Interviewer: The target is fluoroacetyl-CoA thioesterase: MKKQLTTGIRGELSIIVTEKDTAARYGSGLIEVFATPAMIGLMEATAQQSVMSHLPPGSITLGTEVNIKHLKATPIGKKVICYSELKVVDGRRLEFSVQAFDEEGEIGCGTHTRFIVDKEKFINKLNTGK

The starting nanobody, numbered sequentially along its chain, is: EVQLLESGGGEVQPGGSLRLSCAASGFTVGSYSISWYRQAPGKQREWVSTITDDDFTVYAESVKGRFTISRDNAKNTLYLQMSSLRAEDTAVYYCAKRDEDAPGVEGEDSFYWGQGTLVTVKP

A model of the two together, with the target as the first chain:
């Protein structure tokens, strides 16, 4: 019980930047560098996966806020590694620090908020009135 | 005004150890990400390590397990403990801080840099 969901849980994921991850492909910019929304996606995935085994059965987390800076452009072919740490547990609200690095240093940092929900209840509410 | 002053470089035998210091002024070292970079003769400057404002430490693959970044907030000083030194570690070592008032697009041109301290690893 006391090891289910506590502050200090860390996550780590890495990718190699490909053409599909670029600002040009996302349409968020014109250059073939790692897109800000792709970095955000990596940061969310890192945080989400880090706590998955600590949740009550049938629960997931949903992202509700990202507050980040994209500090440096990263070209295609370079490795990006993202780290997360669970900083706040406040009922169902989880707050993470997130940082991303390429082979030349820090490329992004900030915070990310997720909420724990029951997966089936949430999906059923989405389908109501359809 | 942000200023960074490195010290602690010198000559060392392979396998030896050194501790570099970076005395900071004009900002609180514990409130920002701060990094070490190095530049060997004839090569581009390369990233070595970063400590974030929440004390998370990250290392370049070439130094992981041999170098330890840390800071002393009371002395406003950043450190790099180097051990198991190799010939390829020979370089001028710099501490660096991003200029928070610069746009985030400019890479190393948006950093404050120290003047560097030379580390030479010789047989």
């Amino acid at each position: 019980m006391k090891k289910q969901l506590t502050t200090g849980i860390r996550g780590e994921l890495s990718i190699i930047v490909t053409e599909k991850d670029t600002a040009a492909r996302y349409g968020s910019g014109l250059i073939e560098v790692f897109a800000t929304p792709a970095m955000i996606g990596l940061m969310e995935a890192t945080a989400q996966q880090s706590v998955m085994s600590h949740l009550p059965p049938g629960s997931i987390t949903l992202g509700t806020e990202v507050n980040i800076k994209h500090l440096k452009a990263t070209p295609i072919g370079k490795k990006v590694i993202c780290y997360s740490e669970l900083k706040v547990v406040d009922g169902r609200r989880l707050e993470f620090s997130v940082q991303a690095f390429d082979e030349e240093g820090e490329i992004g940092c900030g915070t990310h908020t997720r909420f724990i929900v029951d997966k089936e209840k949430f999906i059923n509410k989405l389908n109501t009135g359809k | 005004e942000v200023q960074l002053l490195e010290s602690g470089g010198g000559e060392v035998q392979p396998g030896g150890s050194l501790r570099l210091s970076c005395a900071a002024s004009g900002f609180t070292v514990g409130s920002y990400s701060i990094s070490w970079y190095r530049q060997a003769p004839g090569k581009q400057r390369e990233w070595v390590s970063t400590i974030t404002d929440d004390d998370f430490t990250v290392y370049a693959e070439s130094v992981k397990g041999r170098f330890t970044i840390s800071r002393d907030n009371a002395k406003n000083t950043l450190y790099l403990q180097m051990s198991s030194l190799r010939a390829e570690d020979t370089a001028v070592y710099y501490c660096a801080k991003r200029d928070e008032d610069a746009p985030g697009v400019e890479g190393e041109d948006s950093f404050y840099w120290g003047q560097g301290t030379l580390v030479t690893v010789k047989p």

Designer: Every structure and binding verdict here comes from prediction, not measurement.

Interviewer: What does T to F at position 50, in the binder's CDR2, do?

Designer: It is predicted to be severely damaging. T50 rests against target F101, and the mutant has no reliable pose. There is probably too little room for a second ring.

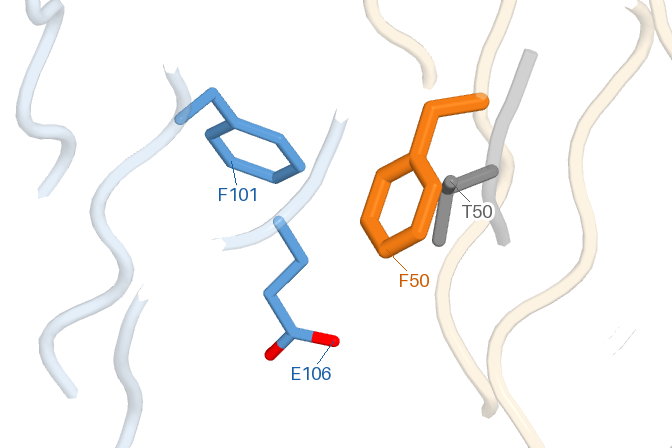
T to F at position 50 near target F101 and E106, with the old side chain gray, the new one orange and target residues blue. Here and below, any dashes link polar atoms that lie close in one sampled model; the text counts only contacts that most of the models share.

Interviewer: And T to D at position 52 in CDR2, with R to K at position 98 in CDR3?

Designer: The calculation strongly disfavors the pair. Binder T52 grazes target Q99 and F101, while binder R98 lies against target L71 and hydrogen-bonds to its backbone. No convincing complex emerges, and neither change can be singled out.

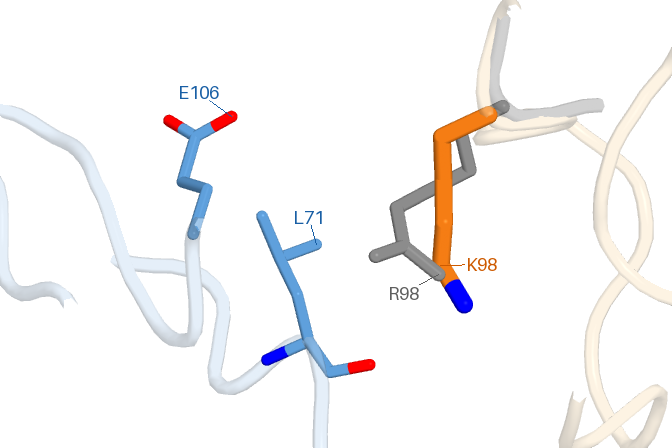
R to K at position 98, overlaid on the earlier pose, near target L71 and E106.

Interviewer: What about T to W at position 52 with D to R at position 54, both in CDR2?

Designer: That is predicted to be very harmful. Binder D54 forms a salt bridge with target K87 and a hydrogen bond with target S97. Reversing its charge, adding a bulky ring nearby, or both could explain why the mutant finds no dependable placement.

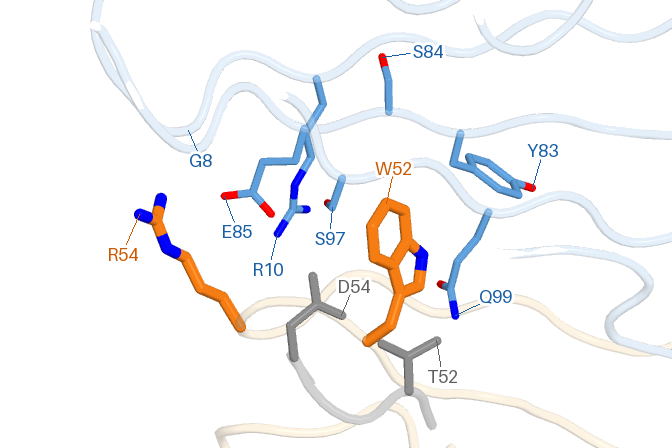
T to W at position 52 and D to R at position 54, with target residues including E85, S97 and Q99.

Interviewer: How does S to N at position 33, in CDR1, fare?

Designer: It is predicted to be advantageous and becomes the baseline. Serine hydrogen-bonds to target E106; the longer asparagine reaches target Q99 too. Binder W47 and T52 also gain packing. Together these gains seem to outweigh losing binder Y37's hydrogen bond to the target E104 backbone and binder E100's salt bridge with target K69.

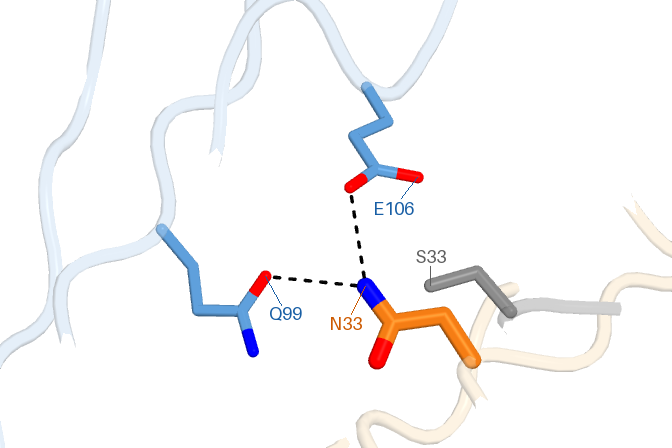
S to N at position 33, beside target Q99 and E106.

Interviewer: And G to L at position 107, in CDR3?

Designer: The calculation disfavors it. Glycine has no lasting target contact, whereas leucine leans on target K72. That added contact doesn't explain the decline, though the loop may need glycine's flexibility.

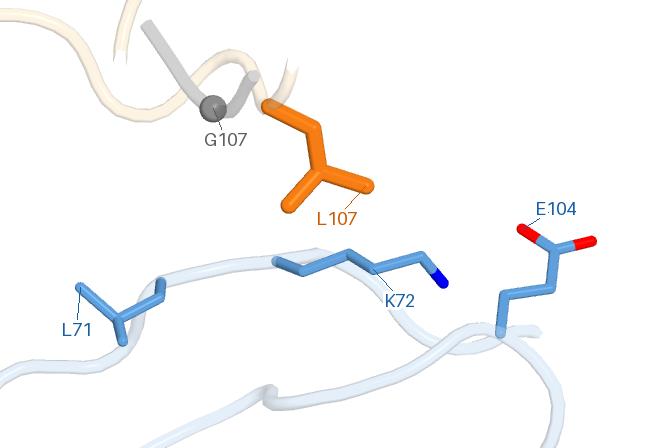
G to L at position 107, near target L71, K72 and E104.

Interviewer: Suppose CDR3 takes R to K at position 98 and G to K at position 104?

Designer: This mutant is predicted to be highly damaging. Binder K98 still touches target L71. Binder K104 meets target H70 and L71 and hydrogen-bonds to T36, where glycine only brushed L71. But the binder shifts, losing its N33 bond to target Q99 and some packing by its W47 and T52, which may cost more than the new contacts return.

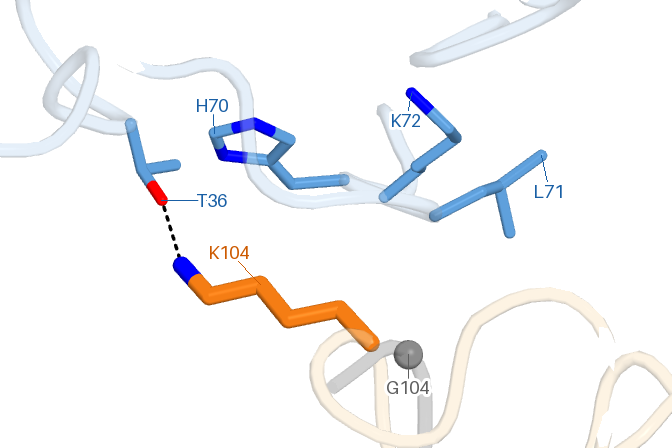
G to K at position 104 near target T36, H70 and L71, with the old binder overlaid on the new pose.

Interviewer: What of T to M at position 50 with V to W at position 58, in CDR2?

Designer: They are heavily disfavored by the calculation. Both original residues sit against target F101, and binder V58 also meets target Y83. The mutant has no credible pose, suggesting that these aromatic residues need compact partners, although the two effects aren't separated.

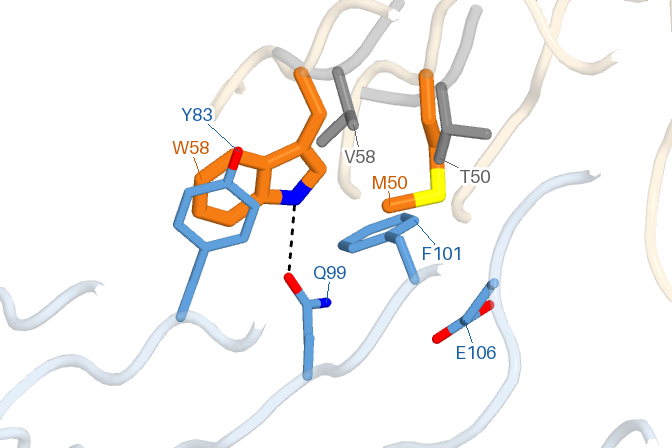
T to M at position 50 and V to W at position 58, near target Y83 and F101.

Interviewer: And D to E at position 54?

Designer: It is predicted to be harmful. Glutamate keeps the salt bridge to target K87 and the backbone hydrogen bond to target R10, but loses the bond to target S97. The charge is unchanged, so side-chain length appears to matter.

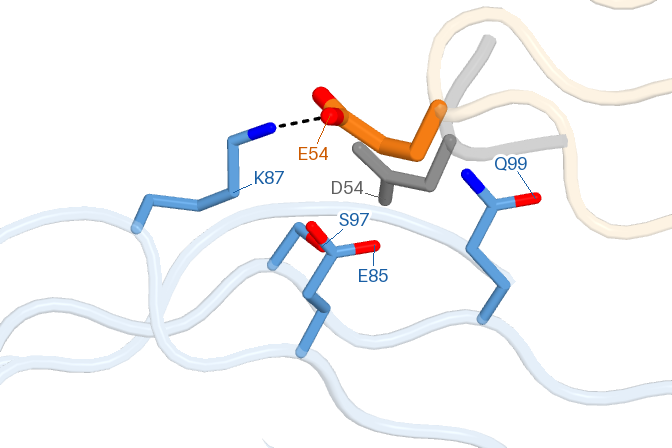
D to E at position 54, among target E85, K87, S97 and Q99.

Interviewer: Next door in CDR2, what about D to L at position 53?

Designer: That is predicted to be helpful, and it joins the baseline. Aspartate hydrogen-bonds to target Q99, which leucine hardly reaches, so contacts don't account for the gain. Removing a negative charge near an acidic target surface is one possible reason.

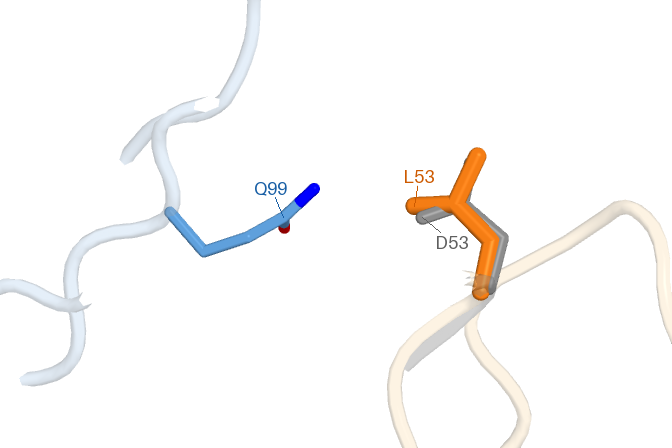
D to L at position 53, beside target Q99.

Interviewer: How about V to T at position 105, in CDR3?

Designer: It is predicted to be harmless, with essentially no difference, so the baseline keeps valine. Neither side chain holds a contact with the target, which fits that indifference.

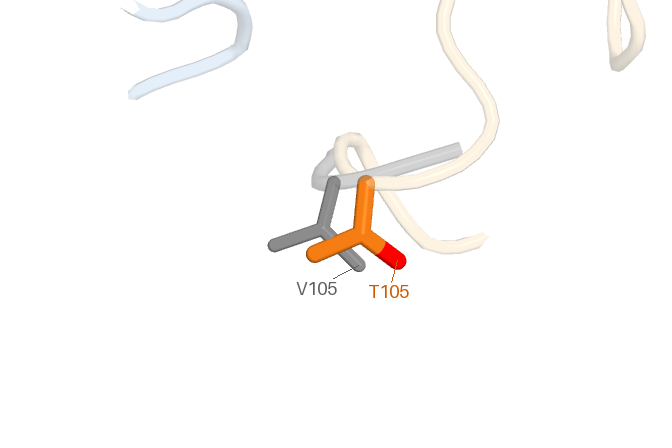
V to T at position 105, with no target residue near enough to draw.

Interviewer: What happens with D to L at position 54?

Designer: The change is predicted to be very damaging. Leucine resembles aspartate in shape but cannot form its salt bridge to target K87 or its hydrogen bond to target S97. That loss probably explains why no trustworthy pose appears.

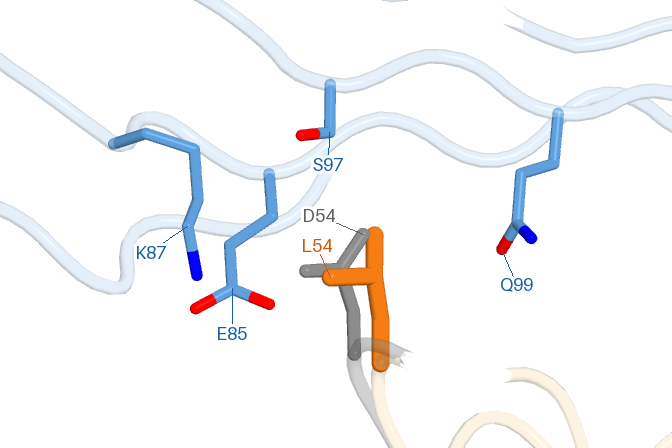
D to L at position 54, near target E85, K87, S97 and Q99.

Interviewer: And R to K at position 98 by itself?

Designer: The calculation disfavors it. Lysine still lies against target L71 and even avoids arginine's close approach to the like-charged target K69. The contacts leave this unexplained; perhaps arginine's broad, flat tip fits better.

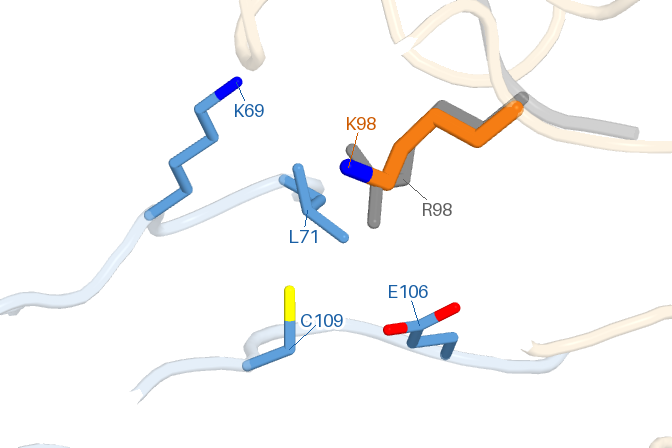
R to K at position 98, near target K69, L71, E106 and C109.

Interviewer: What about T to L at position 57 in CDR2, with G to T at position 104 in CDR3?

Designer: Together they are predicted to be advantageous, and both enter the baseline. Position 57 has no persistent target contact before or after. Binder G104 only skims target H70 and L71, whereas threonine nestles against target K69 and L71 and hydrogen-bonds to the H70 backbone. That is a plausible source of the gain, but no mutant isolates either change.

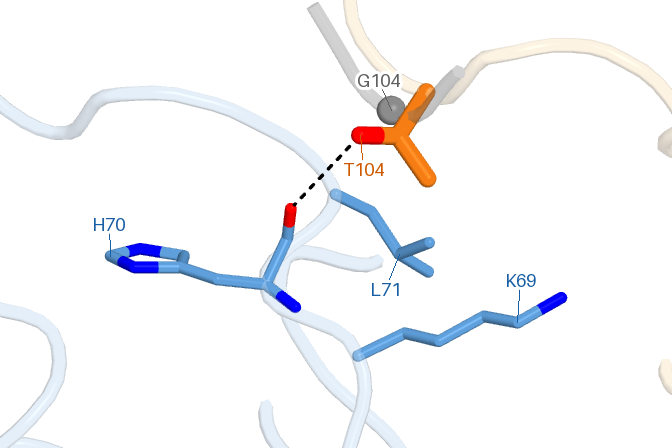
G to T at position 104, beside target K69, H70 and L71.

Interviewer: How does D to T at position 54 compare?

Designer: It is predicted to be damaging. Threonine keeps the backbone bond to target R10 and the packing on target E85, but gives up the links to target K87 and S97. Relief from E85's like charge and a new hydrogen bond from binder T52 to target Q99 apparently don't compensate.

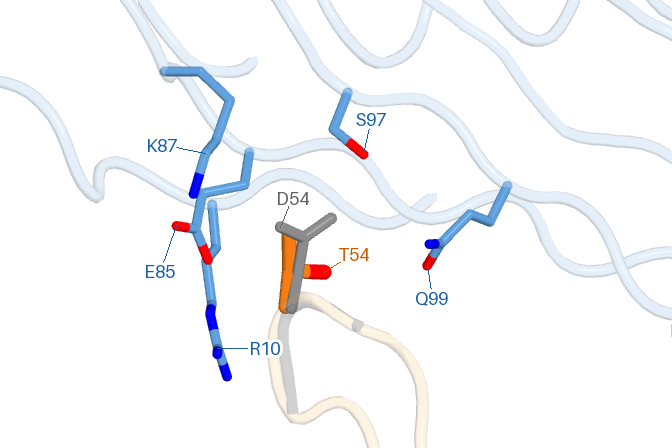
D to T at position 54, with target R10, E85, K87, S97 and Q99.

Interviewer: And R to V at position 98 with E to K at position 100, in CDR3?

Designer: The calculation strongly disfavors this mutant. Valine still meets target L71, and position 100 keeps its backbone hydrogen bond to target K69. New contacts even appear elsewhere, so the cause isn't evident. A lysine near target K69 could be repelled, or valine could fill arginine's space poorly.

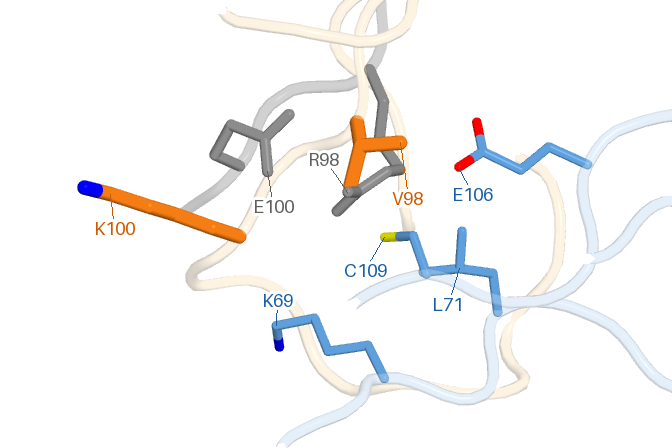
R to V at position 98 and E to K at position 100, near target K69 and L71.

Interviewer: What does N to V at position 33 do?

Designer: It is predicted to be harmful. Asparagine hydrogen-bonds to target Q99 and E106, while nonpolar valine merely grazes E106. Binder E100 regains its salt bridge with target K69, seemingly too little to offset those bonds.

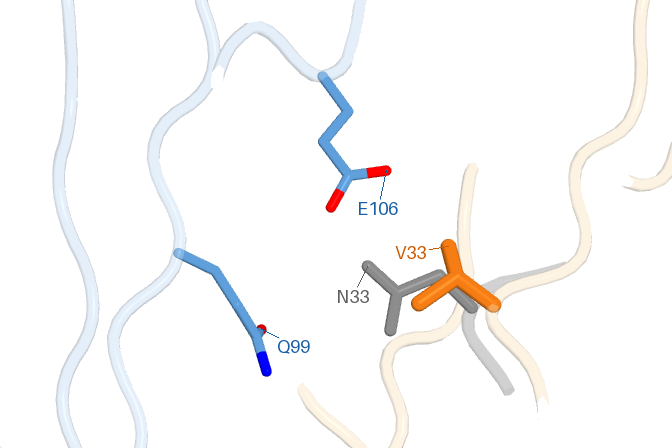
N to V at position 33, beside target Q99 and E106.

Interviewer: Which design comes out best overall?

Designer: The one carrying S to N at position 33, D to L at position 53, T to L at position 57 and G to T at position 104. The calculation favors it greatly over the start and models its interface with confidence.

Its sequence is: EVQLLESGGGEVQPGGSLRLSCAASGFTVGSYNISWYRQAPGKQREWVSTITLDDFLVYAESVKGRFTISRDNAKNTLYLQMSSLRAEDTAVYYCAKRDEDAPTVEGEDSFYWGQGTLVTVKP

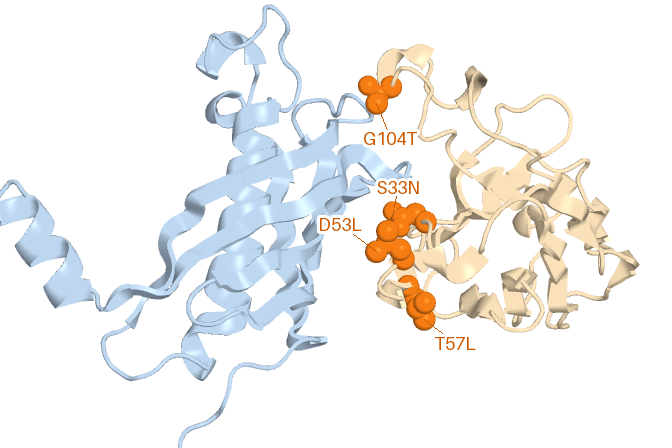
The final complex, with the target pale blue, the binder pale orange and side chains that differ from the start as orange spheres.

Interviewer: So what does this target want from a binder?

Designer: The predictions favor close packing on the target's strands, with short polar side chains around it. Compact binder T50, T52 and V58, together with framework W47, cover target F101, while binder F56 and V58 meet target Y83. Position 54 does best as aspartate, which reaches both target K87 and S97. Position 33 does best as asparagine, whose amide links target Q99 and E106.

In CDR3, the predictions favor arginine at 98 against target L71 and retain glutamate at 100 near target K69. Threonine at 104, bonding to the target H70 backbone, is favored in combination with leucine at 57. Leucine is also preferred to aspartate at 53.

They argue against bulky replacements around target F101, a longer or uncharged side chain at 54, valine at 33, lysine at 98 and leucine at 107. An extra contact alone does not ensure better predicted binding, especially when the binder moves and gives up others.